Q: What is the target, and where does the binder sit?

A: It is a T9SS type A sorting domain-containing protein from Hymenobacter sp., possibly just one domain of it. The binder, a nanobody, sits against several strands and their adjoining loops. Every structure and outcome here comes from prediction rather than measurement.

Q: The target sequence is: VAGYLIPTRVLATQSQQQRDEMVELYPNPASTELTVRLPVSSKTPVQVSLLTVLGKTVQTTAIASGQLQQGAKLNLSDVANGLYIVQLRSSAGTFTKRVVIQH

The starting nanobody is: QVQLQESGGGLVQAGGSLRLSCAASGRTSGIDYRGWYRQAPGKERELVATIDSGGRPIYADSVRGRFTIARDNAKNTVYLQMNSLNPEDTAVYYCNAIEFPRGSDDYDAYWGQGTQVTVSS

Predicted complex (target, then binder):
Amino acid sequence: VAGYLIPTRVLATQSQQQRDEMVELYPNPASTELTVRLPVSSKTPVQVSLLTVLGKTVQTTAIASGQLQQGAKLNLSDVANGLYIVQLRSSAGTFTKRVVIQH
Amino acid sequence: QVQLQESGGGLVQAGGSLRLSCAASGRTSGIDYRGWYRQAPGKERELVATIDSGGRPIYADSVRGRFTIARDNAKNTVYLQMNSLNPEDTAVYYCNAIEFPRGSDDYDAYWGQGTQVTVSS
């Protein structure tokens, strides 16, 4: 691509905090349903996991990045109240965000 | 580091009440959640109640309406008032503190040593 420059340092200095901020979770607190949005393209499905703060995985599923770009819905009806971490593992990296689940 | 000390456990008859205390010492700034978990024999540790720095609580469904979590910031202490106890509440109760470090996809969890609550019928 001729004729333009993107500073390499700006792209290389994106922090983990800025990366996690790309994840949108709503509503938070959540009850029976959580929408997860990640505006990142991936050739392979993104592994989306819900973990307790004790480190237990309570749900895991693979979601196409196109669905995540639009907002994928997770069913939380069987998930106990508490503090959780949503972890998204993609080819572009791992993204995490906390969520409160309260029915 | 944060150090947590529980007190107030014991033996109580069904229908009775107990109040657990969790005093924190060491570095207590930056703690996002303080709470109580419990573990009965043969079962996994489970949430009882947790409270954020703004005082907003989360309760397990099994204790809602019977237990109350409260925070005393001046004493760096979190309390769990347990009313209408039944034998299924018998467990070791652990207080904890959770911190979410900036720029990390991890969290730090700190735990007390646990205090036994036994509810007899």
């Amino acid at each position: 691509v001729a004729g333009y420059l993107i500073p390499t340092r700006v792209l290389a200095t994106q922090s983990q905090q800025q990366r996690d901020e790309m994840v949108e979770l709503y509503p938070n607190p959540a009850s029976t349903e959580l929408t997860v949005r990640l505006p990142v393209s991936s050739k392979t499905p993104v592994q989306v996991s819900l973990l307790t703060v004790l480190g237990k995985t309570v749900q895991t599923t693979a979601i196409a990045s196109g669905q995540l770009q639009q907002g994928a819905k997770l069913n939380l009806s069987d998930v106990a109240n508490g503090l959780y971490i949503v972890q998204l593992r993609s080819s572009a990296g791992t993204f995490t965000k906390r969520v409160v689940i309260q029915h | 580091q944060v150090q947590l000390q529980e007190s107030g456990g014991g033996l109580v008859q069904a229908g009775g009440s107990l109040r657990l205390s969790c005093a924190a010492s060491g570095r207590t700034s930056g703690i996002d959640y303080r709470g109580w978990y419990r573990q009965a024999p043969g079962k996994e540790r489970e949430l009882v109640a947790t409270i954020d720095s703004g005082g907003r609580p989360i309760y397990a469904d099994s204790v809602r309406g019977r237990f109350t979590i409260a925070r005393d910031n001046a004493k760096n202490t979190v309390y769990l008032q347990m009313n209408s106890l039944n034998p299924e509440d018998t467990a070791v109760y652990y207080c904890n503190a959770i911190e979410f470090p900036r720029g990390s996809d991890d969290y730090d969890a700190y735990w007390g040593q646990g205090t036994q609550v036994t509810v007899s019928s």

Numbering sequentially along each chain, what touches what?

A: The binder's Tyr37, Arg45 and Trp111 surround target Leu54, and its Glu44 forms a salt bridge with target Lys56. In CDR1, Tyr33 meets target Leu83; in CDR2, Ile58 meets target Val100. Binder Tyr59 and Asp61 hydrogen-bond to target Asn81, and binder Arg64 to the target's His103 backbone. CDR3 covers target Val53, Ile85, Thr96 and Arg98.

Q: All mutations are in the binder. Is Asp105→Ser deleterious to binding?

A: No, it is predicted to be advantageous, and it is kept. Either side chain at this CDR3 position rests against target Thr96, so the contacts don't explain the gain. Removing a negative charge near target Asp20 may help.

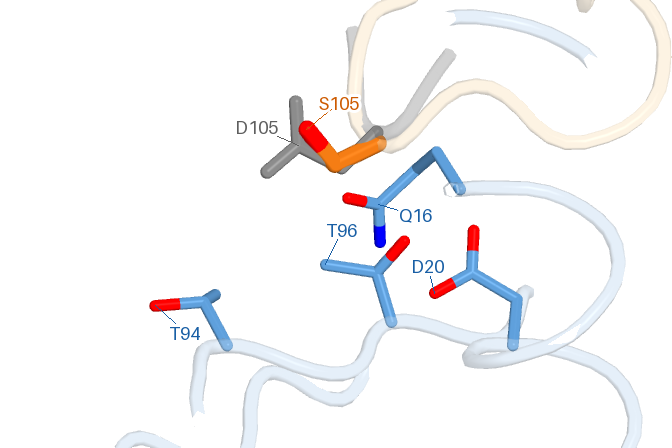
Asp105→Ser near target Asp20 and Thr96, with the old side chain gray, the new one orange and target residues blue. Each close-up shows one of several predicted models, with close polar atoms joined by dashes; a bond that most other predictions lack is treated as absent in the text.

Q: What do Ser104→Asn and Tyr107→Lys do to binding?

A: They greatly impair predicted binding. Asn104 adds hydrogen bonds to target Arg98 and the Thr96 backbone. Lys107 keeps tyrosine's bond to the target's Val53 backbone but loses its contact with Ile85. Taking an aromatic ring off that nonpolar patch may outweigh the new bonds.

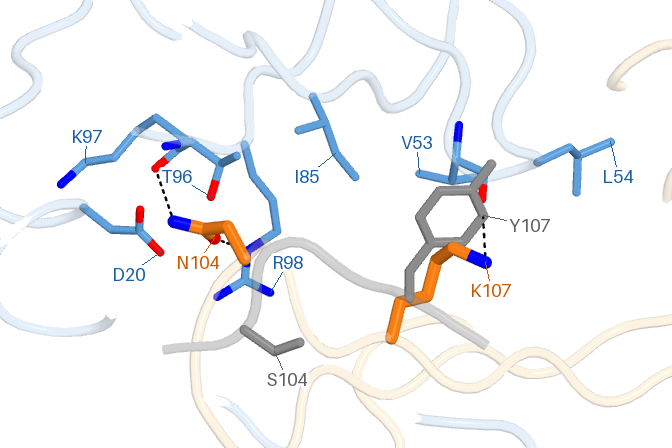
Ser104→Asn and Tyr107→Lys with target Val53, Ile85, Thr96 and Arg98.

Q: True or false: the mutant with Pro101→Arg and Asp108→Thr binds less tightly than the best design so far.

A: False; it is predicted to bind more tightly, and both mutations carry forward. Neither position holds a steady target contact, before or after, so the effect is probably indirect. The pose shifts: binder Ser105 gains target Ile85 and Lys97, while binder Ile98 and Phe100 leave target Leu83 and Ile85, respectively.

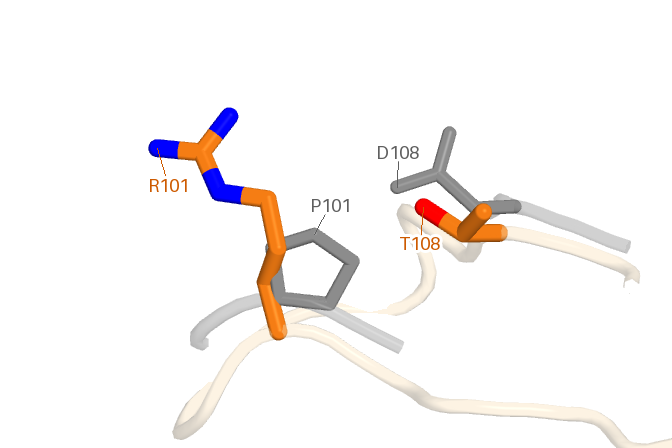
Pro101→Arg and Asp108→Thr, with no target residue close enough to draw.

Q: Does Ser53→Thr weaken binding?

A: No, predicted binding looks unaffected. Neither residue at this CDR2 position steadily engages the target, and serine stays.

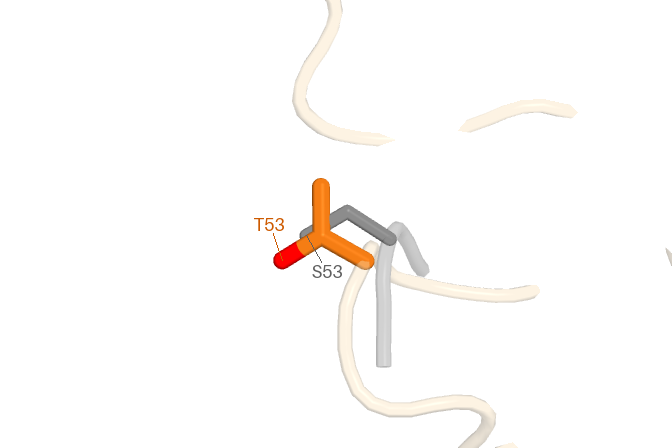
Ser53→Thr, with no target residue within drawing range.

Q: Would the mutant with Tyr33→Leu and Ile58→Leu bind better or worse than the best design so far?

A: Far worse, by prediction. Tyr33 lies against target Leu83, and Ile58 against target Asn81 and Val100, but the mutant cannot be placed reliably. Leucine is hydrophobic too, so shape may matter at one or both positions.

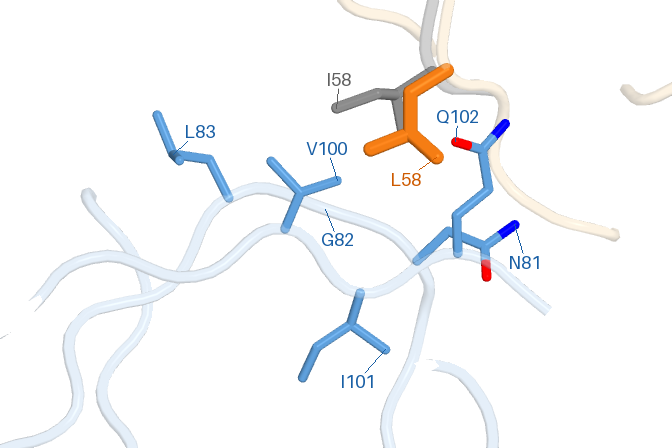
Ile58→Leu, laid onto the earlier design's pose, beside target Asn81, Leu83 and Val100.

Q: Do Ile98→Tyr and Ser104→Gln make this a weaker binder?

A: Yes, a weaker one in the model. Tyr98 keeps target Val53 and adds Leu83, while position 104 still only grazes the surface. The pose shifts, perhaps to accommodate the ring, and binder Ser105 loses target Lys97.

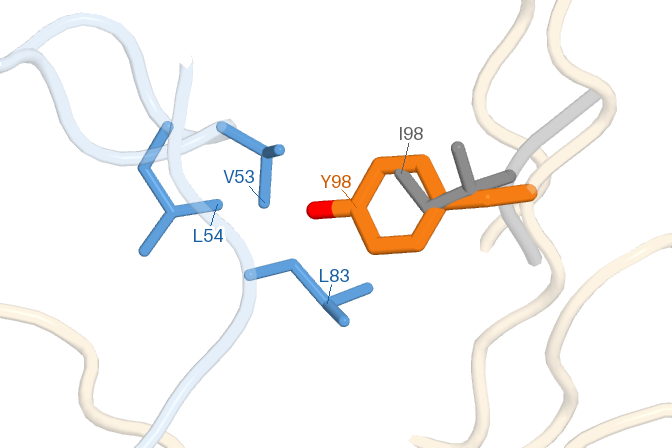
Ile98→Tyr with target Val53, Leu54 and Leu83.

Q: Is Tyr33→Met with Gly103→Ser deleterious?

A: Yes, it is predicted to be severely so. Ser103 gains a hydrogen bond to target Asp20, but Met33 only brushes target Leu83. In the shifted pose, binder Tyr37 loses target Leu54, and binder Ser105 loses target Ile85 and Lys97. A flexible chain may be a poor substitute for the flat ring.

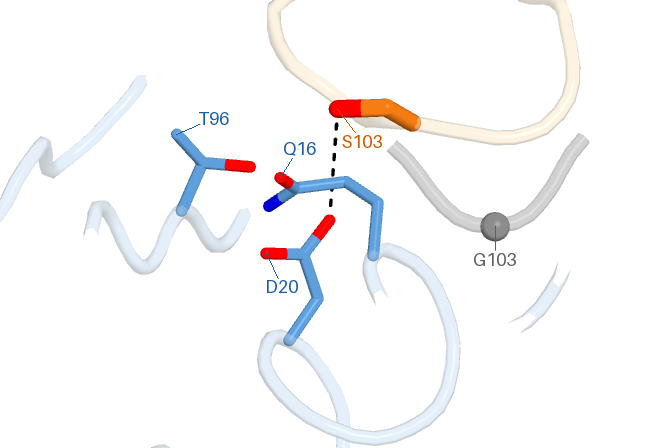
Gly103→Ser near target Gln16, Asp20 and Thr96, with the old binder laid onto the new pose.

Q: Explain what Asp32→Arg and Tyr33→Phe do to binding.

A: They impair computed binding. Phe33 keeps target Leu83 and adds Val100, but Arg32 loses aspartate's faint contact with target Arg98. Binder Ser105 trades target Ile85 for a hydrogen bond to Asp20. Repulsion between the arginines or the missing tyrosine hydroxyl could be responsible.

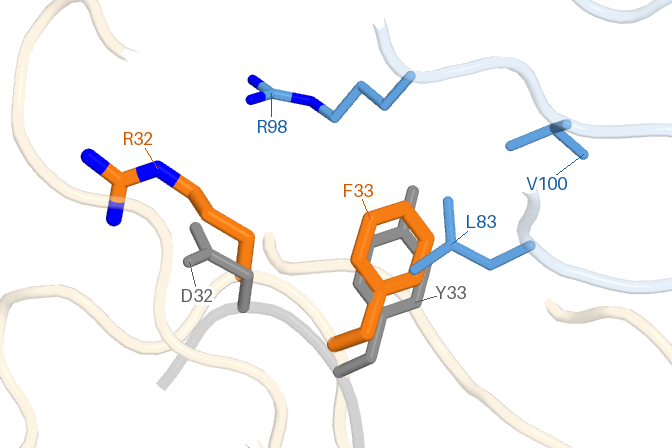
Asp32→Arg and Tyr33→Phe with target Leu83, Arg98 and Val100.

Q: True or false: with Asp106→Ser and Tyr107→Met, binding is less tight than in the best design so far.

A: True, it is predicted to be less tight. Position 106 has no steady contact either way. Met107 still touches target Val53 but loses the bond to its backbone and the contact with target Ile85. Binder Tyr37 and Ser105 also lose contacts. Tyrosine's ring and hydroxyl seem better suited to this patch.

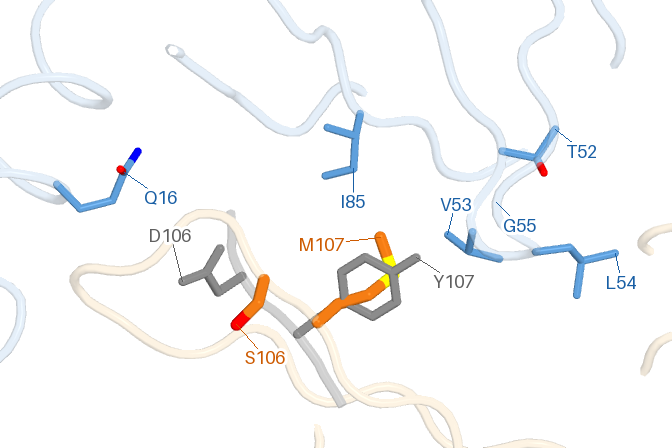
Asp106→Ser and Tyr107→Met with target Gln16, Val53 and Ile85.

Q: Do Arg102→Pro and Ser104→Thr weaken binding?

A: No, modelled binding looks unaffected, and the pair is not adopted. Thr104 settles against target Gln17, which position 102 only skims either way. Binder Ser105 swaps a hydrogen bond to target Thr96 for one to the Arg98 backbone.

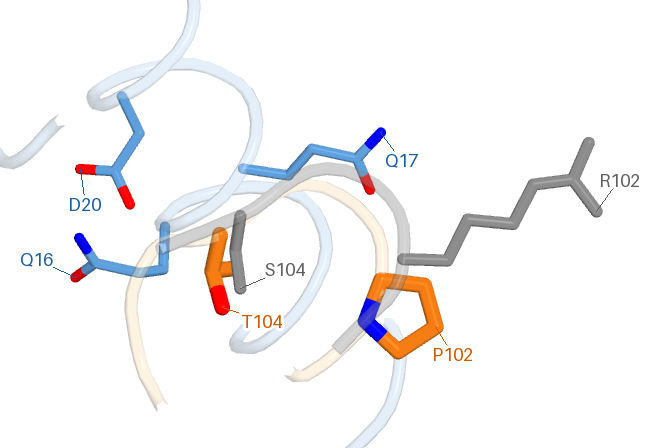
Arg102→Pro and Ser104→Thr with target Gln16, Gln17 and Asp20.

Q: Would Ile58→Asn with Asp106→Tyr bind better or worse than the best design so far?

A: Much worse in the prediction, with no dependable pose. Of the original residues, only Ile58 steadily touches the target, at Asn81 and Val100, so its loss is the likelier cause.

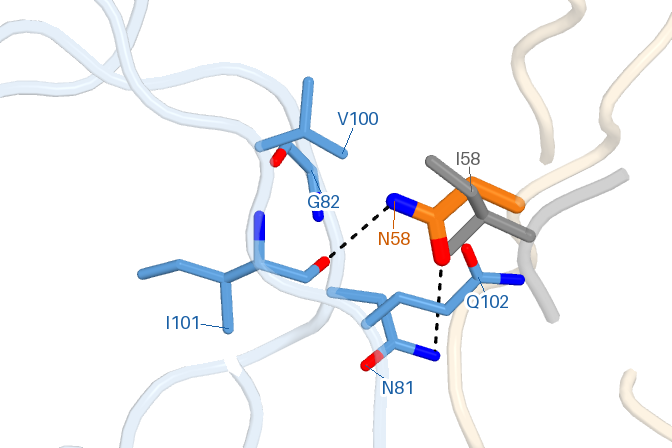
Ile58→Asn with target Asn81, Gly82 and Val100.

Q: Can you tell me whether Ile58→Gln and Ser104→Gly make a weaker binder?

A: Yes, a far weaker one is expected, and its placement is uncertain. Glutamine puts a polar group where isoleucine meets target Val100, while glycine, replacing a serine on the fringe of the interface, may loosen CDR3. Either could contribute.

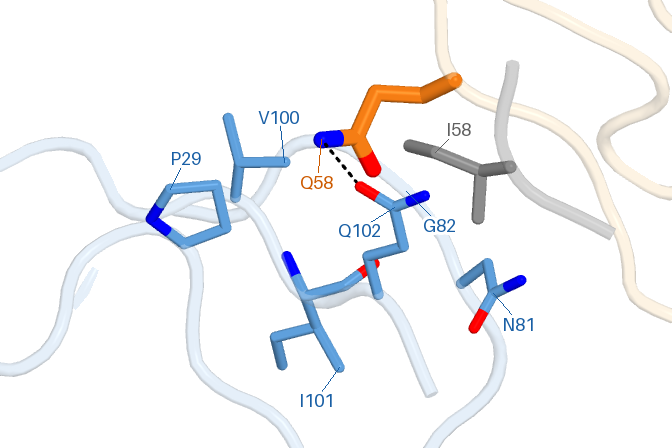
Ile58→Gln with target Asn81, Val100 and Gln102.

Q: Is Ser104→Thr with Ala109→Leu deleterious?

A: No, it is computed to be advantageous, and both are kept. Thr104 turns a glancing contact with target Gln17 into a firm one, and Leu109 just reaches target Val53 and Leu54. Binder Ser105 exchanges its hydrogen bond to target Thr96 for bonds to the Lys97 and Arg98 backbone. Thr104 brings no gain alongside Pro102, so Leu109 may contribute, but neither mutation is isolated.

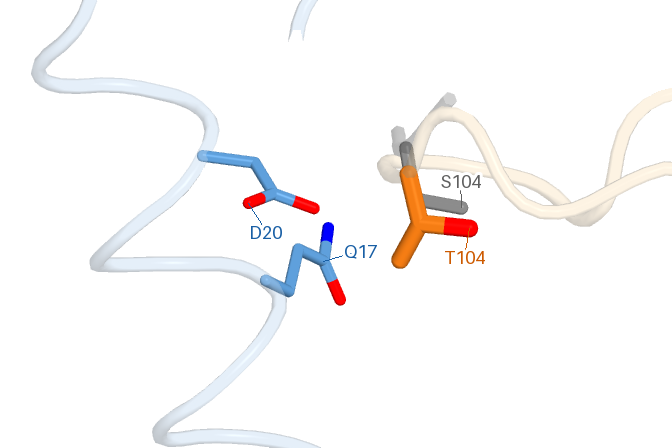
Ser104→Thr with target Gln17 and Asp20.

Q: Explain what Ile58→Asn does alone.

A: It sharply impairs predicted binding. Isoleucine now nestles against target Asn81, Gly82 and Val100. Asparagine instead touches target Gln102 and hydrogen-bonds to the Ile101 backbone, apparently a poor return for the lost nonpolar fit.

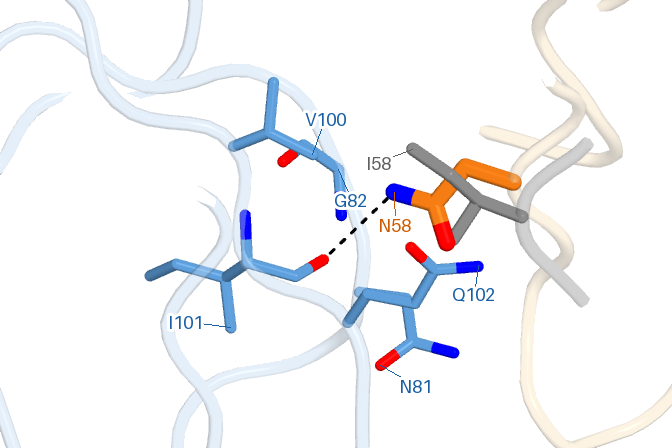
Ile58→Asn with target Asn81, Val100, Ile101 and Gln102.

Q: True or false: the mutant with Arg34→Met and Asp106→Glu binds less tightly than the best design so far.

A: False; predicted binding is roughly equal. Neither position makes a lasting contact before or after, and neither mutation is kept.

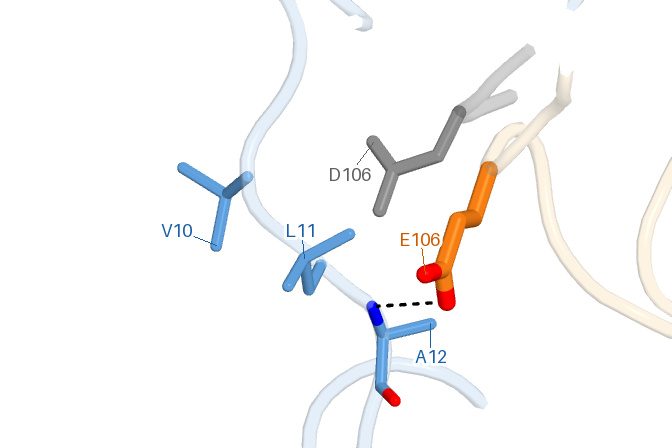
Asp106→Glu with target Val10, Leu11 and Ala12.

Q: Do Asp32→Tyr and Ile58→Tyr weaken binding?

A: Yes, drastically in the model, which finds no trustworthy pose. Tyrosine may be too bulky for isoleucine's place by target Gly82 and Val100, though losing the aspartate near target Arg98 could also matter.

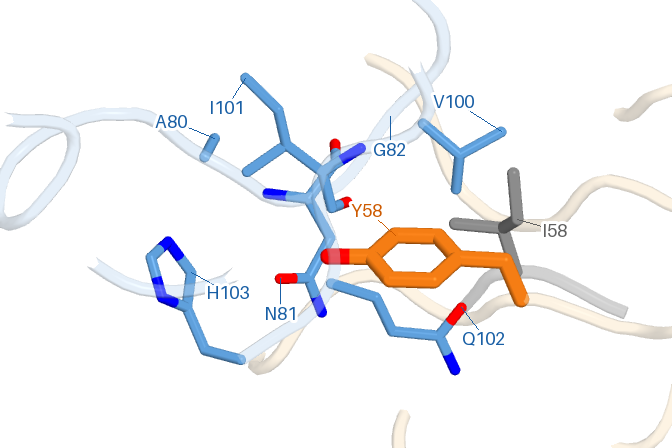
Ile58→Tyr, laid onto the earlier design's pose, beside target Asn81, Gly82 and Val100.

Q: Would Ile58→Phe alone bind better or worse than the best design so far?

A: Far worse, as computed. The ring keeps target Val100 and reaches Gln102 but gives up Asn81 and Gly82. Binder Phe100 gains target Ile85 without making up the loss. Hydrophobicity alone seems insufficient; isoleucine's compact, branched shape probably counts too.

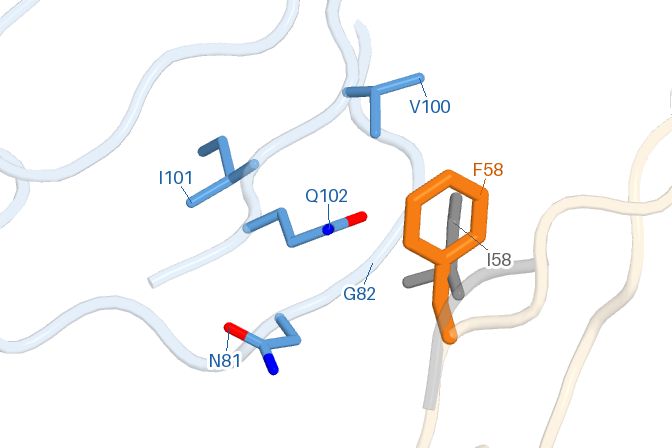
Ile58→Phe with target Asn81, Gly82, Val100 and Gln102.

Q: Do Arg102→Pro and Asp106→Glu make it a weaker binder?

A: Not weaker, just equivalent in the prediction, so neither is adopted. Position 102 still grazes target Gln17, and Glu106 gains only a faint contact with target Gln16.

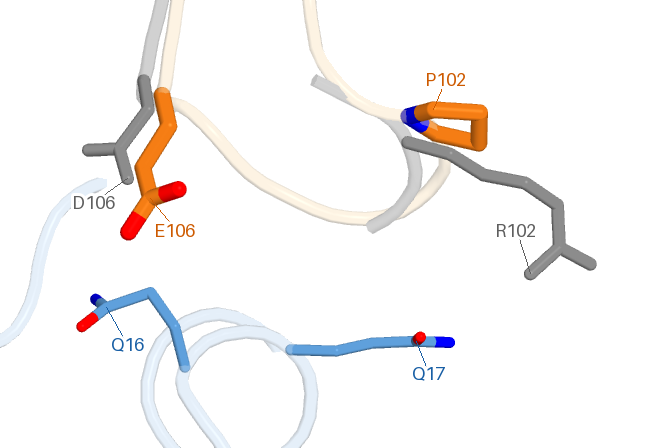
Arg102→Pro and Asp106→Glu with target Gln16 and Gln17.

Q: Is Tyr59→Ile with Arg101→Tyr deleterious?

A: No, it is predicted to be neutral, and the best design so far stands. Position 59 bonds to target Asn81 through its own backbone, which isoleucine preserves, and position 101 still has no steady contact.

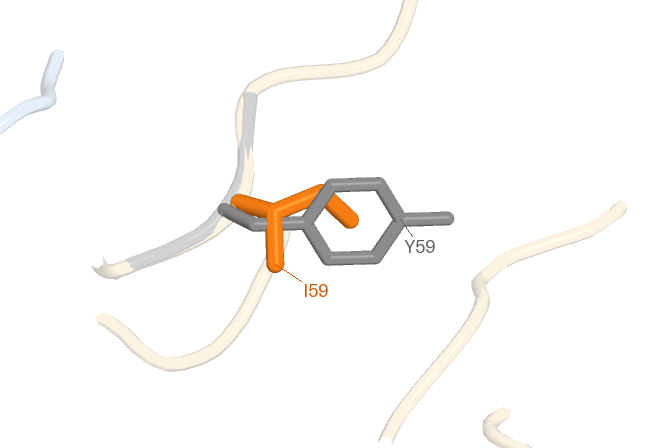
Tyr59→Ile, with the old binder laid onto the new pose and no target residue close enough to draw.

Q: Which design is best overall?

A: The one carrying Pro101→Arg, Ser104→Thr, Asp105→Ser, Asp108→Thr and Ala109→Leu. It is predicted to bind far better than the start, with a confidently modelled interface. Its sequence is: QVQLQESGGGLVQAGGSLRLSCAASGRTSGIDYRGWYRQAPGKERELVATIDSGGRPIYADSVRGRFTIARDNAKNTVYLQMNSLNPEDTAVYYCNAIEFRRGTSDYTLYWGQGTQVTVSS

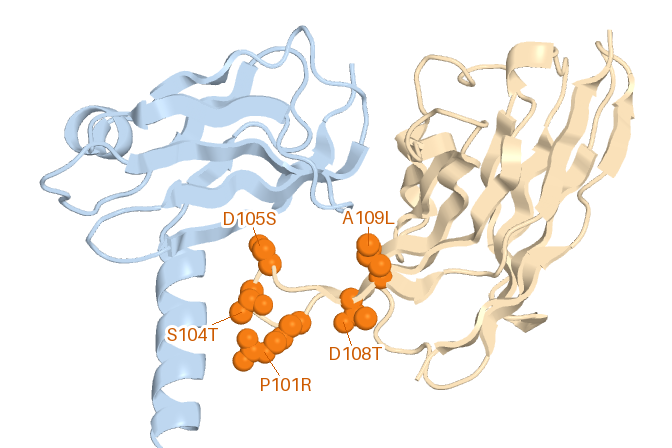
The final complex, with the target pale blue, the binder pale orange and side chains that differ from the start as orange spheres.

Q: What does this target want from a binder?

A: The predictions favor isoleucine at binder position 58, fitted against target Asn81, Gly82 and Val100. They also favor tyrosines at binder positions 33, on target Leu83, and 107, on target Val53 and Ile85, though that evidence comes from paired mutations. The framework contacts around target Leu54 and Lys56 persist in the final design, but no mutation tests them.

In CDR3, they favor a small, uncharged serine at 105, where it can hydrogen-bond to the backbone of the target's strand. Thr104, against target Gln17, is favored together with Leu109, as is Arg101 with Thr108. Binder positions 34, 53, 59, 102 and 106 appear more tolerant.

They disfavor polar or aromatic replacements for binder Ile58, and trading a snug nonpolar contact for an extra hydrogen bond.